# Designing a minibinder against UPF0235 protein IP84_15770

The target is the bacterial UPF0235 protein IP84_15770.

Target sequence: MQTLRLKVKPQARESRLEQLADGTWLAQVKAPPVDGKANQEVIALVAAHFGVRAAQVTIKSGASGRMKRVTVDD

Starting binder: MSMYEIYLMIKERAALHLETLLKEGNNGKPLTVAEFDALSDEEQEEIVDAMVDVFTGGEVISPKMRELINYGIFTVVDNMYDEIKAAEAAQ

The two are predicted to dock like this:
């Protein structure tokens, strides 16, 4: 199991996941941050990156909103 | 009103008042978008959390609404910074 520190940018022009120099993951998603749509896209990006199923990816919400802790059960 | 419509209204209001929000979120000290972008994630989150309190007038709101306002403020700041960078590149 891995735990990622992940920053979410909703309503981005492209859907992309990258790791920044400080080890934080940047998830750019096209969806707005409403009705779980941005979270669903984040889960899909992380799952594709680590070669796991969506069910193996869990977002643990942070108080700030855009900074998330994400677990990958691999 | 849908949550999407509320989110759009949050972004519009934040954009209109961004300079004041940045200043008041920074303990009354003016803060440019470029200066904000250069801060650590932790410093940015602290300032935006304060900006949410200014935005709501200190009213108690749900965690979900705080998250939505947080996202809205960050989006507006990021868009403004992107506009500044684009203008500088175009000279």
């Amino acid at each position: 199991m891995q735990t990622l520190r992940l920053k979410v940018k909703p309503q981005a022009r492209e859907s992309r996941l990258e790791q920044l120099a400080d080890g934080t993951w940047l998830a750019q998603v096209k969806a707005p941050p409403v009705d779980g749509k941005a979270n669903q896209e984040v889960i899909a990006l992380v799952a594709a990156h680590f070669g796991v199923r969506a069910a193996q990816v869990t977002i643990k919400s942070g108080a700030s909103g855009r900074m998330k802790r994400v677990t990958v059960d691999d | 009103m849908s949550m999407y419509e509320i989110y759009l209204m949050i972004k519009e209001r934040a954009a209109l008042h961004l300079e004041t929000l940045l200043k008041e979120g920074n303990n009354g000290k003016p803060l440019t978008v470029a200066e904000f972008d250069a801060l650590s994630d932790e410093e940015q989150e602290e300032i935006v959390d304060a900006m949410v309190d200014v935005f709501t007038g200190g009213e108690v709101i749900s965690p979900k609404m705080r998250e939505l306002i947080n996202y809205g403020i960050f989006t507006v700041v990021d868009n403004m910074y992107d506009e500044i960078k684009a203008a500088e590149a175009a000279q």

All structures and binding effects described here are predicted by computer, and none has been measured in a laboratory.

## Around the target's S64–R66 loop

Problem: How does the starting design respond to F74->M + D78->G, both in helix 4?

Solution: The variant comes out far behind in the prediction. Binder F74 originally rests against target R66, while D78 only grazes target K9 and R66. After the mutations, the binder has no reliable placement. Losing the aromatic ring may matter, and glycine may loosen the helix, but their effects cannot be separated here.

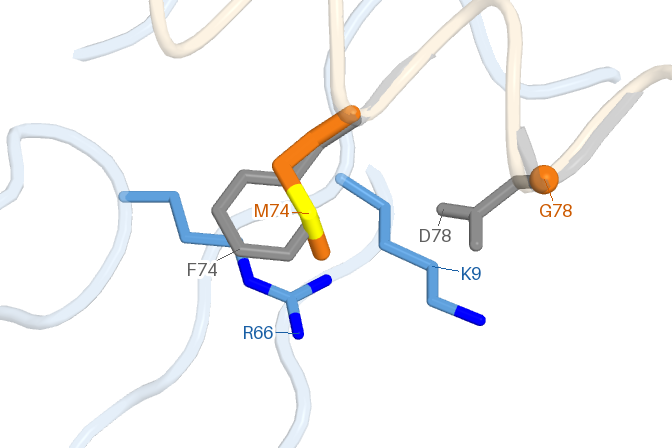
F74->M + D78->G overlaid on the earlier pose, with old side chains in gray, new ones in orange, and target K9 and R66 in blue. Throughout, dashed lines are the polar contacts of just the one model drawn; the text goes by what most predictions agree on, which may be fewer bonds.

Problem: What happens with Q44->D + N70->Y, in helices 3 and 4?

Solution: This pair also falls far behind the start in the prediction. Binder Q44 had hydrogen-bonded to target R66, and N70 to the backbone of target S64 and R66. No convincing complex emerges for the variant. Aspartate may be too short to replace glutamine, or tyrosine too bulky for a site so near the target's backbone.

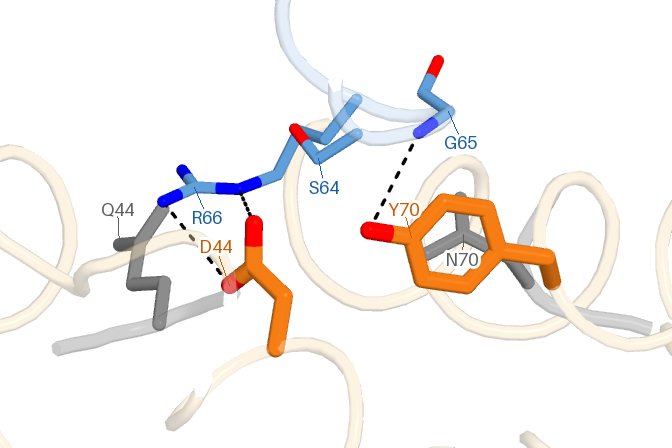
Q44->D + N70->Y beside target S64, G65 and R66.

Problem: On the same two helices, how does E45->Y + N70->L fare?

Solution: The prediction puts it far behind the start. Binder E45 had formed a salt bridge with target R66 and leaned on target M67. Tyrosine removes that charge, and leucine's side chain cannot make the hydrogen bonds of N70. Either loss could contribute, but the new pose is too uncertain to interpret.

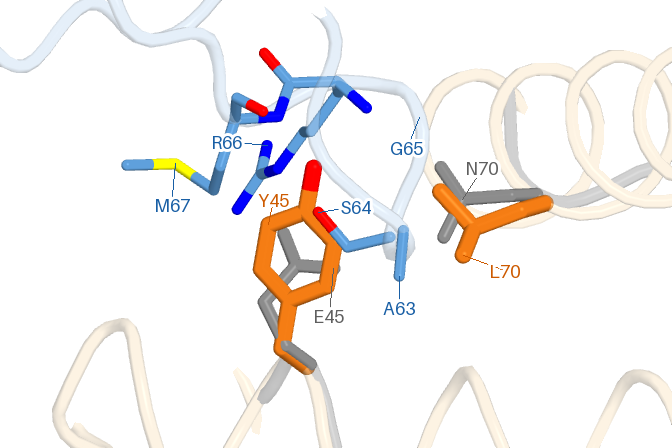
E45->Y + N70->L overlaid on the earlier pose, with target A63, S64, G65, R66 and M67.

Problem: What does N70->D do by itself?

Solution: It comes out behind the start. Binder D70 still fits against target S64 and G65, but hydrogen-bonds to the backbone of G65 instead of S64 and R66. Binder E45 also loses its salt bridge to target R66. Asparagine can both donate and accept hydrogen bonds, whereas charged aspartate only accepts, which probably suits this loop less well.

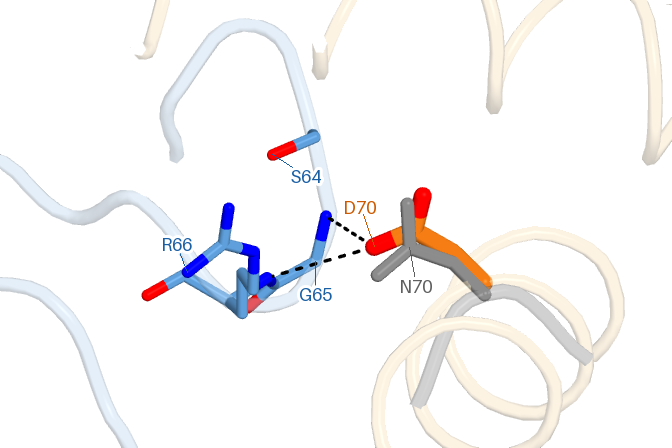
N70->D next to target S64, G65 and R66.

## The flanks and the aromatic face of helix 4

Problem: Where does E42->M + L68->Y, in helices 3 and 4, leave the design?

Solution: It lands behind the start in the prediction. Binder E42 had paired with target R5, while uncharged M42 finds no lasting partner. Binder Y68 lies against target V34 rather than P33, and binder M3 loses its own contact with V34, perhaps crowded out by the ring. Binder N70 also stops nestling against target S64. Either mutation could be responsible.

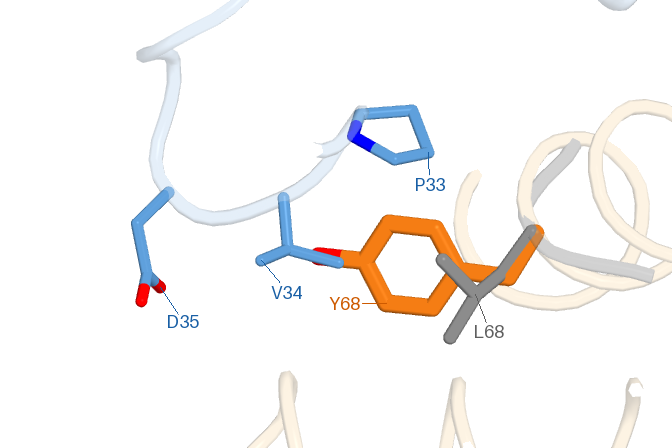
L68->Y with target P33, V34 and D35.

Problem: What is the effect of F74->D alone?

Solution: This variant comes out far behind the start, with no dependable bound position. An acid might seem a natural partner for target R66, but arginine also offers a flat head and a hydrocarbon stem for a ring to lie against. Together with the earlier methionine variant, this suggests that binder position 74 needs a broad nonpolar face.

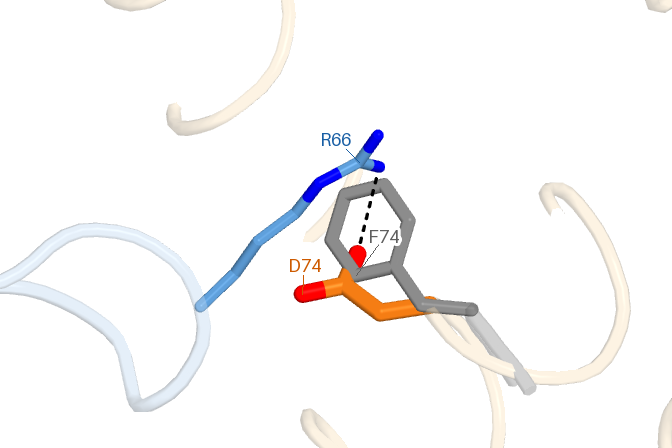
F74->D beside target R66.

Problem: One residue along helix 4, how does T75->Y compare?

Solution: It comes out ahead in the prediction and becomes the current lead. Binder T75 had no consistent contact, whereas Y75 reaches target Q11. Binder Y7 also gains packing and a hydrogen bond with Q11, and binder D41 gains a salt bridge to target R66, although N70 loses its packing against target S64. The larger side chain plausibly extends the interface across a gap that threonine cannot span.

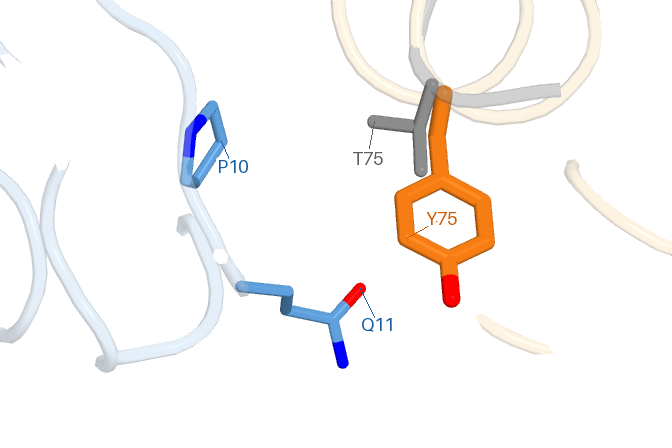
T75->Y near target P10 and Q11.

## The acidic patch and helices 1 and 2

Problem: With Y75 in place, what comes of shortening a helix 3 acid through E45->D?

Solution: The variant moves ahead in the prediction, so D45 joins the current lead. It keeps the salt bridge to target R66 but gives up contact with target M67, which binder D41 now touches. Binder D78 also gains a salt bridge to target K9. The shorter acid may let its neighbors settle more comfortably while preserving the charge pair.

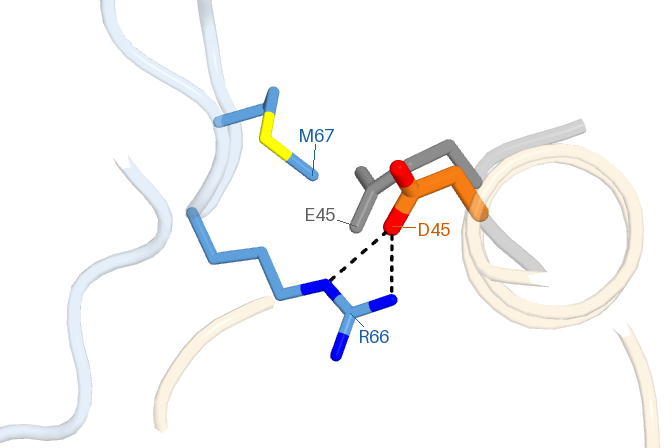
E45->D with target R66 and M67.

Problem: What happens when Y7->F removes a hydroxyl from helix 1?

Solution: The prediction is about level with the current lead, which keeps Y7. Binder F7 still lies against target Q11 and P33, but lacks tyrosine's hydrogen bond to Q11 and its contact with target V34. The ring appears to do most of the useful work here.

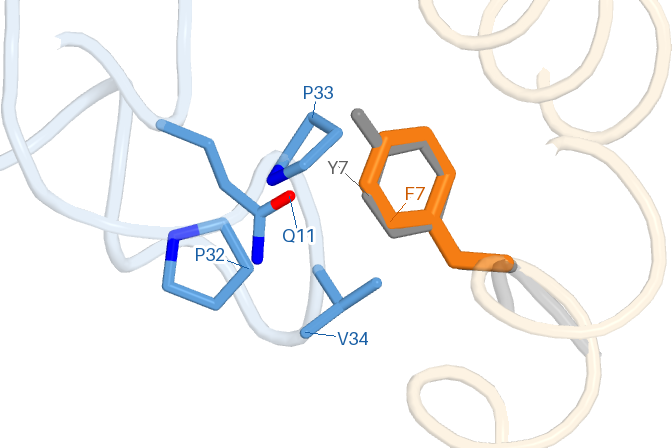
Y7->F among target Q11, P32, P33 and V34.

Problem: How does helix 3 respond to D41->W + D45->E?

Solution: The variant ends up far behind the current lead and cannot be placed on the target with confidence. Binder D41 had bridged to target K7 and R66 and touched M67, despite the like charge of target D22 nearby. Tryptophan replaces that acid with neutral bulk, a likely cost on such a basic surface. However, restoring E45 also undoes an earlier gain, so W41 cannot take all the blame.

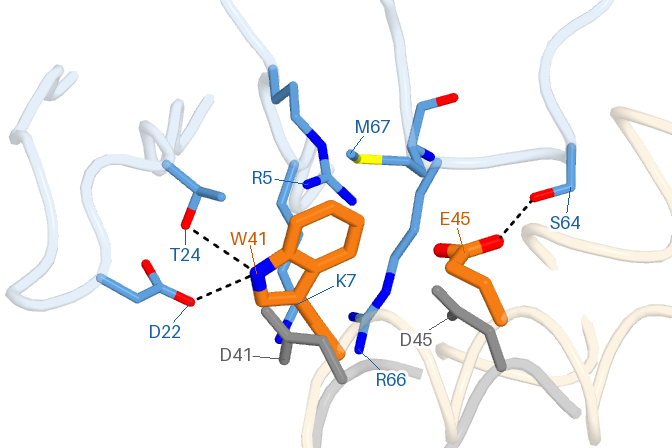
D41->W + D45->E with target R5, K7, D22, S64, R66 and M67.

Problem: What does the charge reversal D37->K do in helix 2?

Solution: It comes out roughly even in the prediction, and the current lead is unchanged. Neither aspartate nor lysine holds a contact with the target from this position, which probably explains why either charge is tolerated.

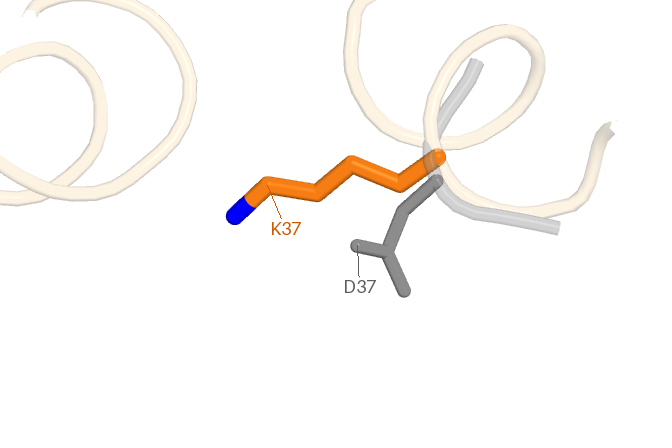
D37->K, with no target residue close enough to be drawn.

## Between target Q11 and R66

Problem: How do the adjacent helix 4 mutations F74->N + Y75->L perform?

Solution: They come out far behind the current lead. The binder's rings at 74 and 75 had covered target R66 and Q11, respectively, and without them the prediction finds no trustworthy pose. This fits the other replacements of F74, although the loss of Y75 may contribute too.

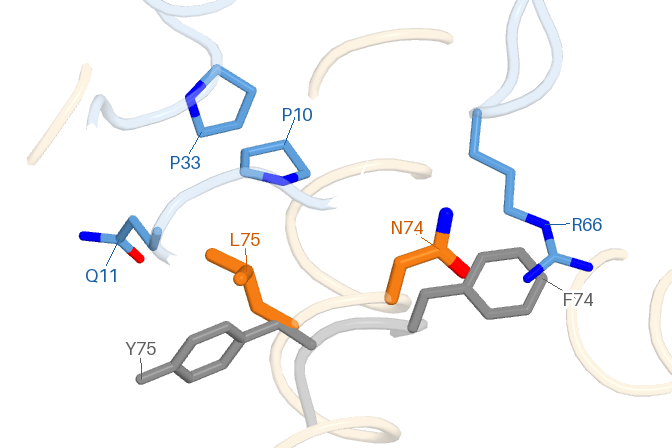
F74->N + Y75->L overlaid on the earlier pose, with target P10, Q11, P33 and R66.

Problem: What follows from D45->E + N70->L, in helices 3 and 4?

Solution: The prediction leaves this variant far behind the current lead, and the binder shifts. Its L70 touches target S64 and G65 without asparagine's hydrogen bond to the R66 backbone, while E45 meets target A63 instead of pairing with R66. Binder D41 lets go of target K7. New salt bridges from binder D37 to target K7 and R66 apparently fail to compensate for the lost arrangement.

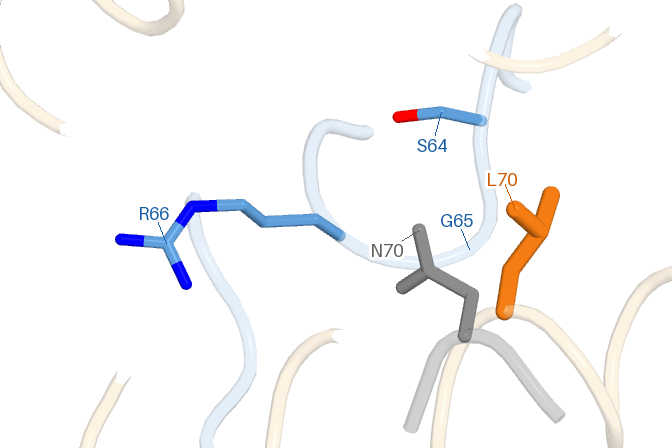
N70->L against target S64, G65 and R66.

Problem: Where does L8->E + D37->K, in helices 1 and 2, place?

Solution: The pair comes out ahead in the prediction, and both mutations enter the current lead. Binder L8 had no stable contact, E8 only brushes target Q11, and K37 stays out of contact. Binder Y7 actually loses its hydrogen bond and packing with Q11. Since D37->K alone made little difference, E8 is the likelier contributor, but the contacts do not explain the gain.

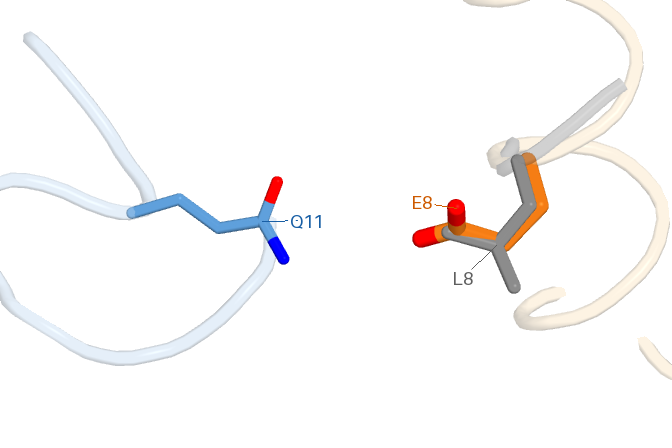
L8->E near target Q11.

## The charged positions of helix 4

Problem: What is the result of D78->Y?

Solution: It falls behind the current lead in the prediction. Binder D78 had formed a salt bridge with target K9, while Y78 makes no persistent contact. Unlike position 75, this site seems to offer tyrosine nothing to rest on, so a charge pair is given up with no replacement.

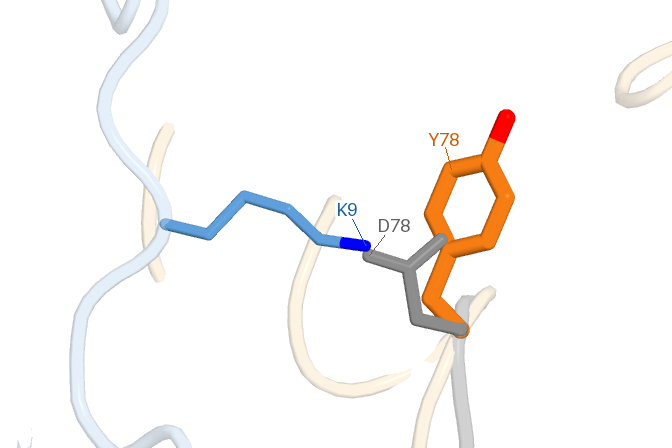
D78->Y beside target K9.

Problem: Nearer the start of helix 4, how does E67->W fare?

Solution: This variant comes out far behind the current lead. Binder E67 had paired with target K68 and sat against target S64, with a hydrogen bond between their backbones. W67 instead touches only target G65. Other contacts rearrange, as binder D41 gains a salt bridge to target R5 but stops packing against K7 and M67. Both the lost charge and the added bulk may disturb the fit.

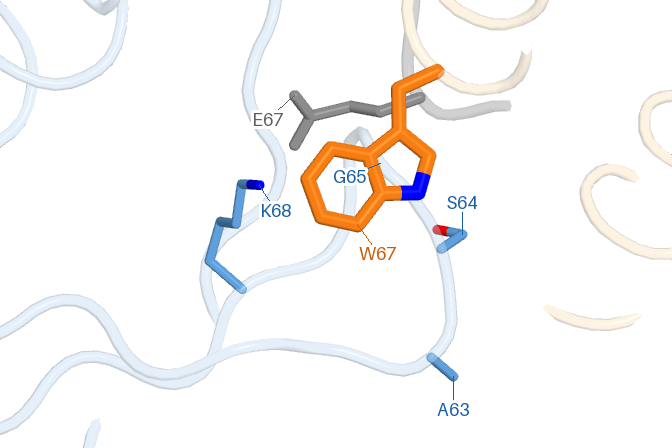
E67->W with target A63, S64, G65 and K68.

Problem: What about R66->V + E67->K, which changes the binder's own R66 and its neighbor?

Solution: In the prediction it is far behind the current lead. Binder R66 had leaned on target S64, a contact V66 does not keep. Binder K67 touches target G65 and puts a positive charge near target K68, probably turning attraction into repulsion. Binder Y71 gains contact with target G65, but N70 loses its hydrogen bond to the target backbone and D78 its bridge to target K9. The result fits a need for an acid at 67, though V66 may share the cost.

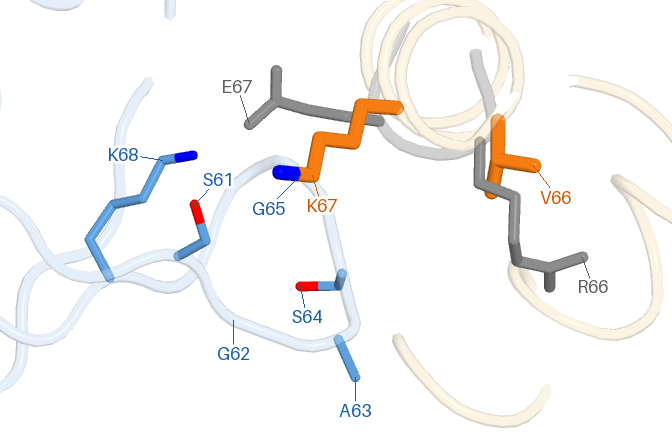
Binder R66->V + E67->K with target S61, G62, A63, S64, G65 and K68.

## What this target wants from a binder

The best design carries L8->E + D37->K + E45->D + T75->Y. It comes out far ahead of the start in the prediction, with a confidently modelled interface.

Its sequence is: MSMYEIYEMIKERAALHLETLLKEGNNGKPLTVAEFKALSDEEQDEIVDAMVDVFTGGEVISPKMRELINYGIFYVVDNMYDEIKAAEAAQ

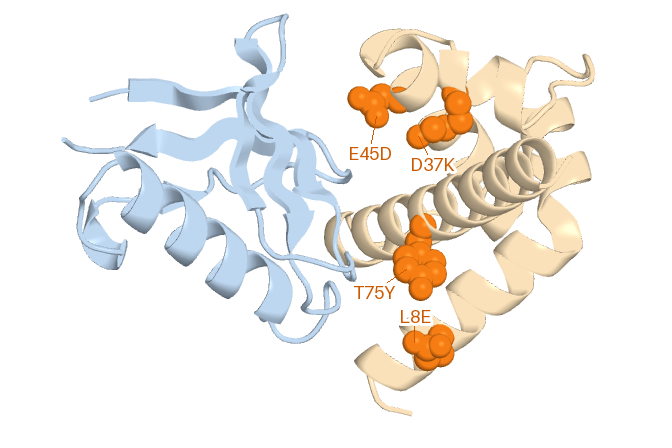
The whole final complex, with the target in pale blue, the binder in pale orange and side chains that differ from the start as orange spheres.

The predictions favor a binder that surrounds target R66 and its loop. Binder F74 and Y71 supply aromatic surfaces, D41 and D45 supply negative charge, Q44 adds a hydrogen bond, and the small amide of N70 engages the loop's backbone. At position 45, aspartate is preferred to glutamate.

Around that center, they favor acids facing the target's other basic residues: binder E67 with target K68, D78 with K9, D41 with K7 and E42 with R5. Binder Y75 extends the interface to target Q11, and the nonpolar surfaces of binder M3, Y4, Y7 and L68 cover target P32–V34. Binder position 7 accepts tyrosine or phenylalanine, and position 37 either charge.

The changes the predictions disfavor are removing the ring at 74, replacing the amide at 70, and trading paired acids for bulky neutral or positive side chains. Extra size is predicted to help at 75, where it adds a contact, and to hurt at 67 and 78, where it displaces a salt bridge.